User: The target is the bacterial NGG1p interacting factor NIF3: MAVISNGRNNAIPTYFYVPESHLDAVKHALFSIGAGRQGDYGETCWQTLGQGQFRPLAGANPAIGELGELTFVNEYKVEMLCSAELIHLAVQTLKEAHPYEEPAYAIIRLETY
The starting binder is an antibody Fv: VH: EVQLVESGGGLVQPGGSLRLSCAASGFNINDNIMHWVRQAPGKGLEWVGWIIAAIGRTDYADSVKGRFTISADTSKNTAYLQMNSLRAEDTAVYYCARLNLKTAYWGQGTLVTVSS VL: DIQMTQSPSSLSASVGDRVTITCRASQDIANFLAWYQQKPGKAPKLLIYSASNLQSGVPSRFSGSGSGTDFTLTISSLQPEDFATYYCQQLYDLPPTFGQGTKVEIK

Co-folded model of the target and the binder:
């Protein structure tokens, strides 16, 4: 990450995966509510292009791919900091802006020693 | 089930004050951005202001900035619009709303009439 | 703020007509556009989200298209219950902003 959090800033590492088609739109939605802010820096994130895969099982309604078939998609992993107070709004914003109904994301709990 | 219920509208003289309430159920206002939107008689929709209750951030339309204040009481799951120094052009139906990218919920609206 | 311009401001149409309403944003808003229907005395009702996705319970005669700056709402075969005012709204930036509305009237 370009900016190091020490936990005293109440910043929580998060990441999510998004197809290129929605990369800028989802980042923008999150930045607009205040995610990716640290001190005097805004729109702060790190991203890497990768290849995701999944196999839709019975009961799935996938936006892409077919039931039972292994599907590959190019996706970005996007990492940004988010204050603890905004986490719930940020997750909701991600889900609202994301093209998938169930986007893959994580919230990283930091321990201090 | 998501519901928003506005209250507090009425008749008020120019220069007066009025406080509107927006009682929410079916979701937590602390996890959302809440909006106030108004509609003057026979006119279109005009955004008034928003609050991110979780961090206490607000913003307002230029037409009401300095006169209107949005607040929230998360323990009552209720947002408020305090309107001061009211003018005739503030006459409108006032809606509270949760406006997300894939969903939108509106209250029924409450009428504010500013008249001598 | 992002300005939203609707066209036309009003139109008259007959039951069964195809109706088209356009909305233009003052900047690129990707697909972050909603369409609302509003009947007198009622709150706005969401019809279309993300420019082209039909909200649950909305009849399939409604459709939306466009991205970037130019967007269209189409009613393929106008029904008596579709006489209302329609608004577009951007949700790309705070604050959300609305077009001025398009009133659809019976001819």
Where do they meet?

Expert: Mainly on two helical stretches of the target, around His28 and from Glu85 to Ala97. Every structure and outcome here is computed by prediction, not measured. H: and L: mark the binder's heavy and light chains, each numbered sequentially, and unprefixed residues are the target's.

User: Identify the impact of H:Ile55→Val + H:Leu101→Ile on binding strength. H:Ile55, in CDR-H2, rests on Leu86, and H:Leu101, in CDR-H3, on Glu96 and Ala97.

Expert: Predicted binding strength increases, making this the working design. Both keep their contacts, while H:Ile101 adds a backbone hydrogen bond to Glu96 and H:Arg57 bonds to the Ile33 backbone. The reshaped hydrophobic side chains may seat the loops better.

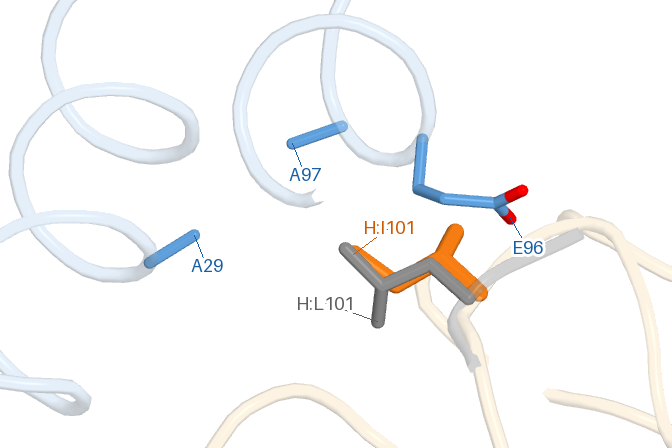
H:Leu101→Ile beside Ala29, Glu96 and Ala97, with the old side chain gray, the new one orange and target residues blue. The close-ups each come from a single predicted structure, whose polar contacts are dashed; the description keeps to bonds found in a majority of the models.

User: What would you expect from H:Thr103→Arg + L:Asn31→Leu? H:Thr103 hydrogen-bonds to Glu96, and L:Asn31, in CDR-L1, grazes His22.

Expert: Expect roughly unchanged binding, so the working design stays. H:Arg103 only brushes Glu96 despite their opposite charges, and L:Leu31 makes no lasting contact. The threonine's bonds seem dispensable.

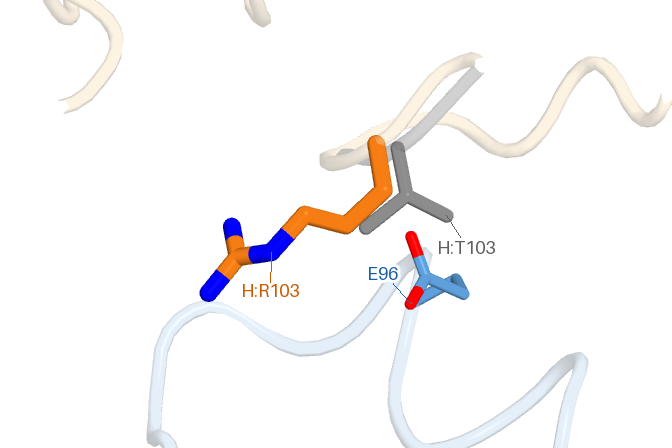
H:Thr103→Arg beside Glu96.

User: Where does H:Ile52→Phe + L:Phe32→Pro stand against the working design? H:Ile52 lies against Leu89, and L:Phe32 against Ala25 and Ala97.

Expert: Far behind in predicted binding, with no reliable placement on the target. Phenylalanine may crowd Leu89, while proline removes an aromatic surface and constrains CDR-L1.

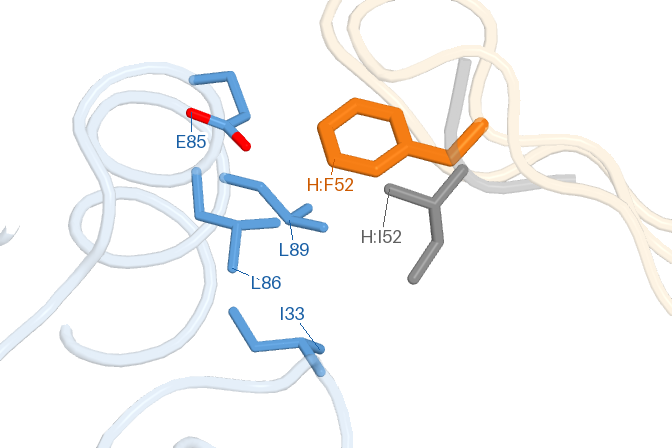
H:Ile52→Phe among Ile33, Glu85, Leu86 and Leu89.

User: How does H:Ile52→Thr + H:Lys102→Gln + L:Tyr92→Gln alter recognition? H:Ile52 touches Leu89. H:Lys102 lies on Glu96 and hydrogen-bonds to it and to the Lys95 and His98 backbones. L:Tyr92, in CDR-L3, covers His28 and bonds to it through its backbone.

Expert: Predicted recognition worsens greatly, and the binding geometry is uncertain. Hydrophobic surface, a positive charge and an aromatic ring go together, and any of those losses could matter.

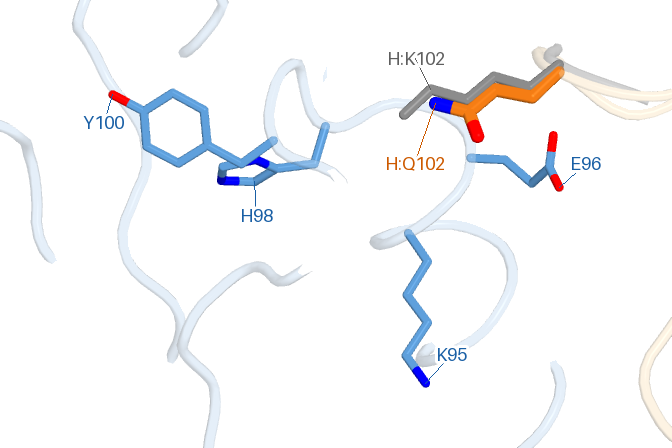
H:Lys102→Gln overlaid on the earlier pose, near Lys95, Glu96 and His98.

User: What's the binding verdict on H:Asp31→Ser + H:Ile52→Val + H:Arg98→Lys? The original residues meet His88, Leu89 and, faintly, Gln92, respectively.

Expert: Unfavorable: much weaker predicted binding, with no dependable pose. All three side chains shrink, perhaps loosening the fit along that helix.

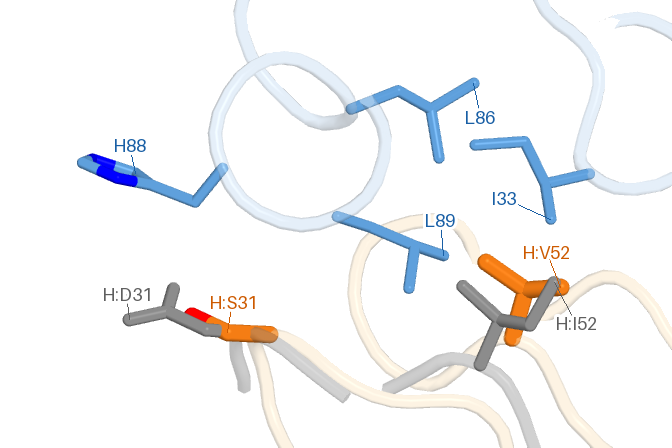
H:Asp31→Ser + H:Ile52→Val near Ile33, Leu86, His88 and Leu89.

User: What impact does H:Ile52→Tyr + L:Asp93→Pro have? H:Ile52 sits on Leu89, and L:Asp93 hydrogen-bonds to His28.

Expert: Predicted binding strength decreases. H:Tyr52 still reaches Leu89, but proline cannot keep the His28 bond. L:Tyr92 gains contacts, while H:Val55 slips from Leu86 to Glu85 and H:Lys102 loses bonds to Lys95 and Glu96, suggesting a less favorable seating.

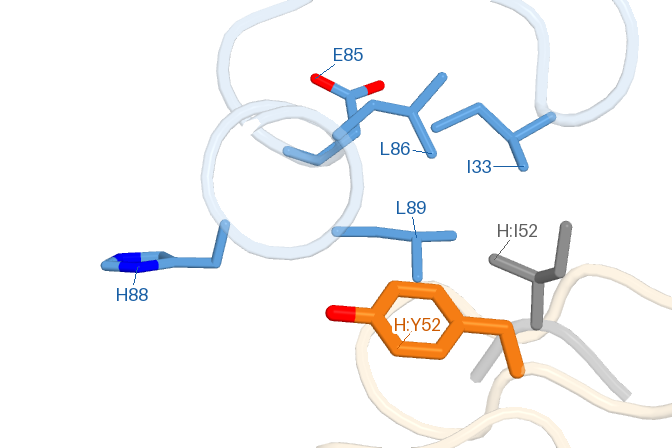
H:Ile52→Tyr among Ile33, Glu85, Leu86, His88 and Leu89.

User: What should I expect from H:Leu99→Asn + H:Asn100→Tyr? In CDR-H3, H:Leu99 has no regular partner and H:Asn100 leans on Glu96.

Expert: Expect stronger binding, probably, and this becomes the working design. H:Tyr100 lies against Ala29, Ser32, Ile33 and Thr93 and hydrogen-bonds to Ser32, while H:Asn99 skims Leu89, Gln92 and Glu96. A ring bridging the helices, with a hydroxyl for a polar neighbor, plausibly outweighs H:Ile52 leaving Leu89 and H:Ile101 losing its backbone bond.

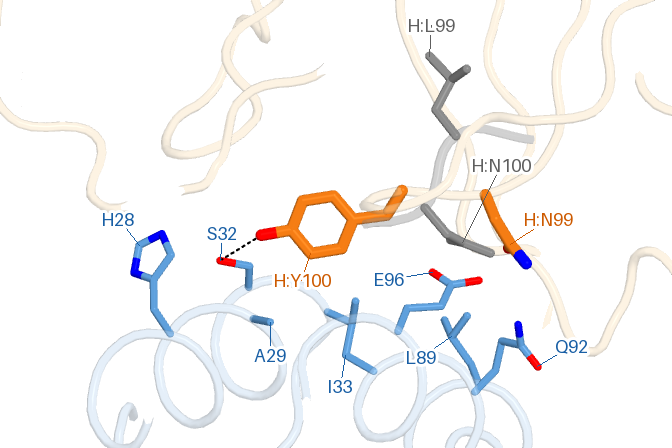
H:Leu99→Asn + H:Asn100→Tyr, with the old binder overlaid on the new pose, near Ala29, Ser32, Ile33 and Gln92.

User: Where does H:Tyr100→Asp + L:Tyr92→Phe stand? H:Tyr100 makes those contacts around Ser32, and L:Tyr92 holds His28.

Expert: Far behind the working design in predicted binding. L:Phe92 preserves the His28 contacts, but H:Asp100 abandons the Ser32 patch and sits beside the equally negative Glu96. Lost packing and repulsion are the likely costs.

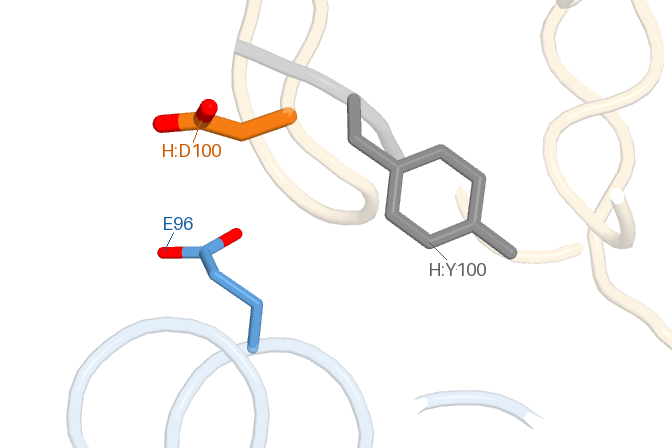
H:Tyr100→Asp near Glu96, with the old binder overlaid on the new pose.

User: How does L:Ala30→Met + L:Asn31→Ile + L:Pro96→Leu affect recognition? L:Asn31 grazes His22 and Ala25, and the other two have no consistent contact.

Expert: Predicted recognition improves, and all three replacements enter the working design. L:Met30 reaches Asp24, Ala25 and His28, and L:Ile31 settles on Ala25, although H:Tyr100 leaves Thr93. Larger nonpolar side chains in CDR-L1 probably cover this helix better. L:Leu96 stays off the target, so any contribution would be indirect.

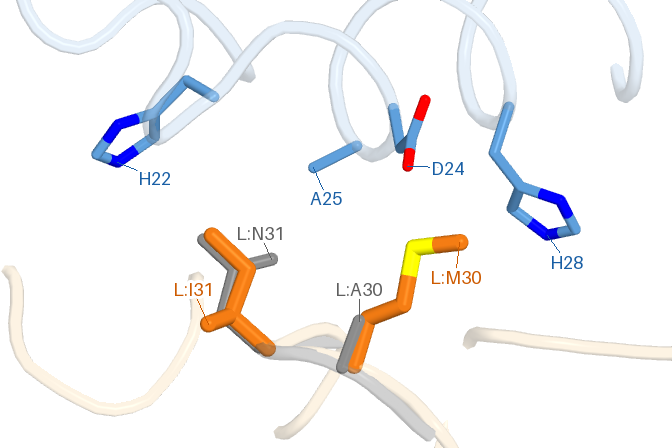
L:Ala30→Met + L:Asn31→Ile beside His22, Asp24, Ala25 and His28.

User: What's the verdict on H:Tyr100→His + L:Ser50→Tyr? H:Tyr100 touches Ala29, Ser32 and Ile33, while L:Ser50, in CDR-L2, just reaches Glu96.

Expert: Unfavorable: weaker predicted binding. L:Tyr50 gains Glu96 and Ala97, but H:His100 keeps no stable contact. The smaller, more polar ring seems unable to fill tyrosine's place.

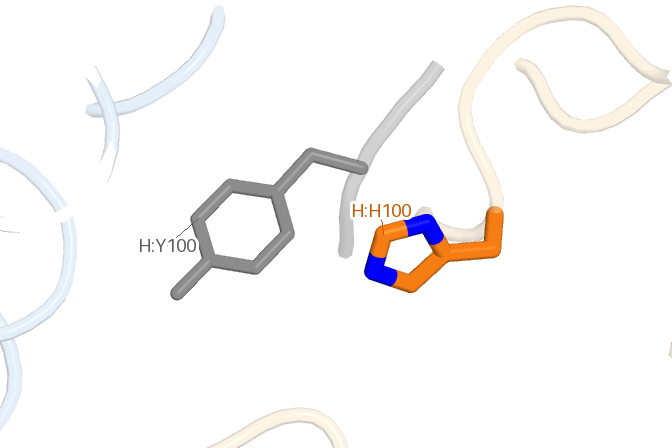
H:Tyr100→His, with the old binder overlaid on the new pose and no target residue near enough to draw.

User: Identify the impact of H:Tyr100→Trp + L:Phe32→Tyr. H:Tyr100 bonds to Ser32, and L:Phe32 now spans Ala25, His28 and Ala29.

Expert: Predicted binding strength decreases. H:Trp100 keeps the packing but lacks the hydrogen bond, while L:Tyr32 bonds to the Ala25 backbone and loses Ala29. Aromatic bulk alone may not suffice at H:100, though either replacement could be responsible.

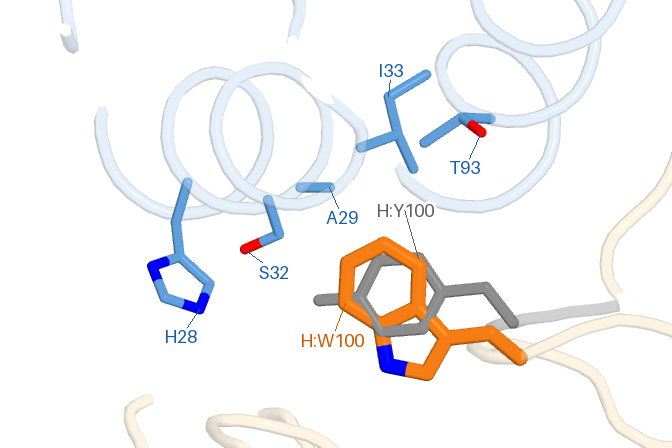
H:Tyr100→Trp among His28, Ala29, Ser32, Ile33 and Thr93.

User: What would you expect from H:Val55→Ile + L:Ile31→Leu? They currently rest on Leu86 and Ala25, respectively.

Expert: Expect about the same binding, so the working design stands. H:Ile55 keeps Leu86, and L:Leu31 shifts to His22. Both positions appear to tolerate similar aliphatic side chains.

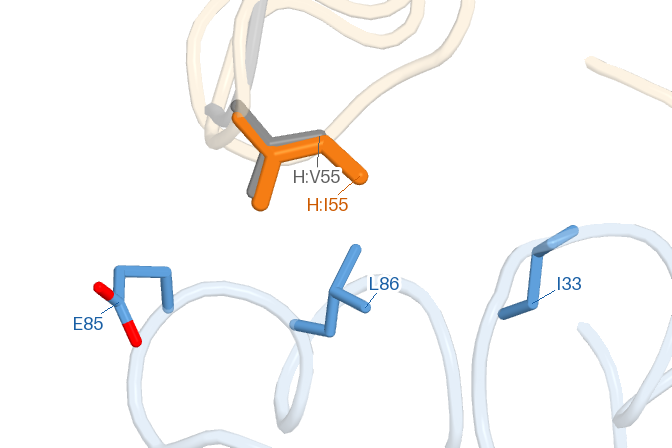
H:Val55→Ile beside Ile33, Glu85 and Leu86.

User: Where does H:Asn32→Asp + H:Tyr100→Leu stand? H:Asn32, in CDR-H1, brushes Leu89 and Gln92, and H:Tyr100 occupies the Ser32 patch.

Expert: Behind the working design in predicted binding. H:Asp32 bonds to Gln92 and H:Thr103 to Glu96, but H:Leu100 has no persistent contact. Leucine probably lacks both the reach and the polar tip for this spot.

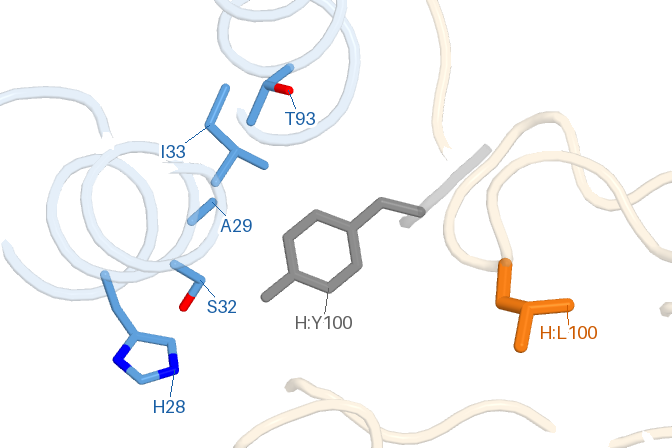
H:Tyr100→Leu near His28, Ala29, Ser32, Ile33 and Thr93.

User: How does H:Ala54→Ile + H:Arg57→Phe change recognition? In CDR-H2, H:Ala54 touches Glu85, and H:Arg57 bonds to the Ile33 backbone while close to the likewise positive Arg37.

Expert: Predicted recognition worsens. H:Ile54 stays on Glu85, but H:Phe57 disengages and H:Val55 loses Leu86. Relieving the repulsion apparently fails to repay the lost bond, or the bulkier H:54 displaces the loop.

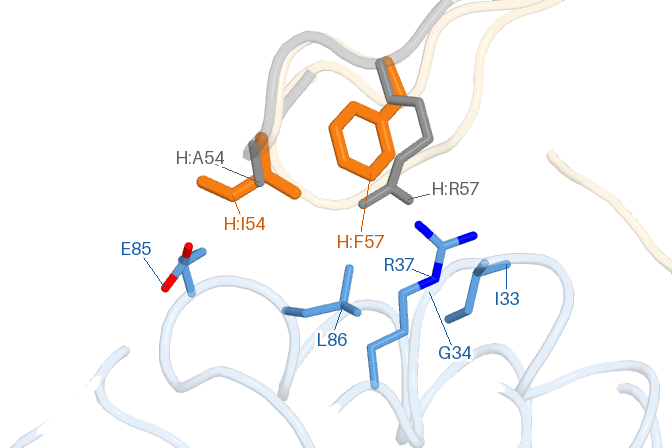
H:Ala54→Ile + H:Arg57→Phe near Ile33, Arg37, Glu85 and Leu86.

User: What's the verdict on H:Ile52→Val + H:Asn99→Leu + L:Phe32→Leu? H:Ile52 now rests on Ile33, H:Asn99 bonds to Gln92, and L:Phe32 covers Ala25, His28 and Ala29.

Expert: Unfavorable: binding is predicted to weaken. H:Val52 and L:Leu32 make only glancing contacts, and H:Leu99 cannot keep the Gln92 bond. H:Tyr100 moves from Ala29 and Ser32 toward Leu89, Gln92 and Glu96, suggesting that its position depends on the surrounding residues.

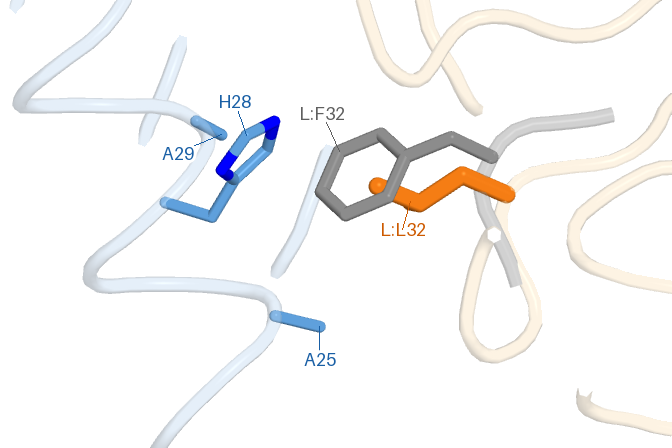
L:Phe32→Leu beside Ala25, His28 and Ala29.

User: What impact does H:Met34→Ile + L:Ile31→Phe have? H:Met34, in CDR-H1, stays clear of the target, and L:Ile31 sits on Ala25.

Expert: Predicted binding strength is essentially unaffected, and the working design stays. H:Ile34 remains out of contact, L:Phe31 skims His22 and Ala25, and L:Met30 loses His28. This edge of the site seems forgiving.

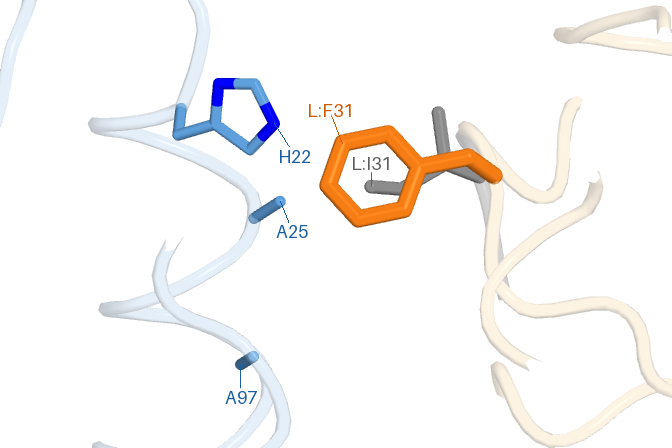
L:Ile31→Phe near His22, Ala25 and Ala97.

User: What would you expect from L:Ile31→Gly + L:Leu91→Ala + L:Leu96→Val? Only L:Ile31 has a steady partner, Ala25.

Expert: Expect weaker binding, likely. None of the new residues holds the target, and H:Tyr100 loses Ala29 and Ser32. Trimming the CDR-L3 leucines may remove support for CDR-H3, or glycine may loosen CDR-L1.

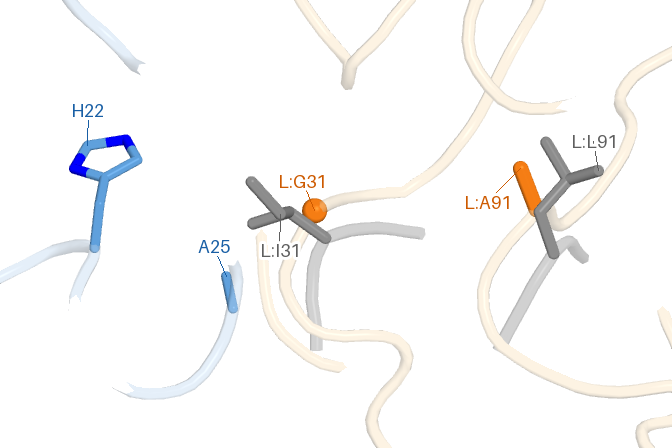
L:Ile31→Gly + L:Leu91→Ala, with His22 and Ala25.

User: Which design is best overall?

Expert: The working design, carrying H:Ile55→Val + H:Leu99→Asn + H:Asn100→Tyr + H:Leu101→Ile + L:Ala30→Met + L:Asn31→Ile + L:Pro96→Leu. It is predicted to bind far better than the start, with a confidently modelled interface.
Its sequence is: VH: EVQLVESGGGLVQPGGSLRLSCAASGFNINDNIMHWVRQAPGKGLEWVGWIIAAVGRTDYADSVKGRFTISADTSKNTAYLQMNSLRAEDTAVYYCARNYIKTAYWGQGTLVTVSS VL: DIQMTQSPSSLSASVGDRVTITCRASQDIMIFLAWYQQKPGKAPKLLIYSASNLQSGVPSRFSGSGSGTDFTLTISSLQPEDFATYYCQQLYDLPLTFGQGTKVEIK

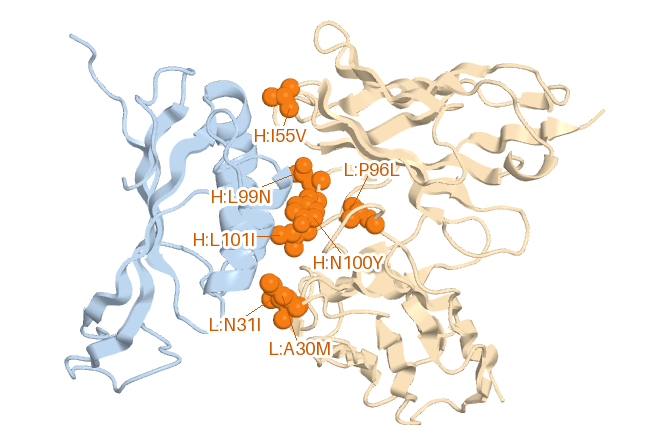
The final complex, with the target pale blue, the binder pale orange and side chains that differ from the start as orange spheres.

User: What does this target want from a binder?

Expert: The predictions favor nonpolar coverage of both helices with a few well-placed hydrogen bonds, though replacements always come in groups, so individual roles are inferred.

The clearest preference is tyrosine at H:100, lying on Ala29 and Ile33 and bonding to Ser32. Beside it, the favored design has H:Asn99 bonding to Gln92, H:Ile101 on Ala29, Glu96 and Ala97, and H:Lys102 on Glu96. Aliphatic H:Ile33, H:Ile52 and valine or isoleucine at H:55 cover Leu89, Ile33 and Leu86, while H:Arg57 bonds to the target backbone. Around Ala25 and His28, the predictions favor a long nonpolar L:Met30, a hydrophobic L:31, and aromatic L:Phe32 and L:Tyr92.

They disfavor designs that replace H:Tyr100, especially with an acid near Glu96, or that change H:Ile52 or L:Phe32, put proline in the contacting light-chain loops, or trim L:31, L:91 and L:96 together.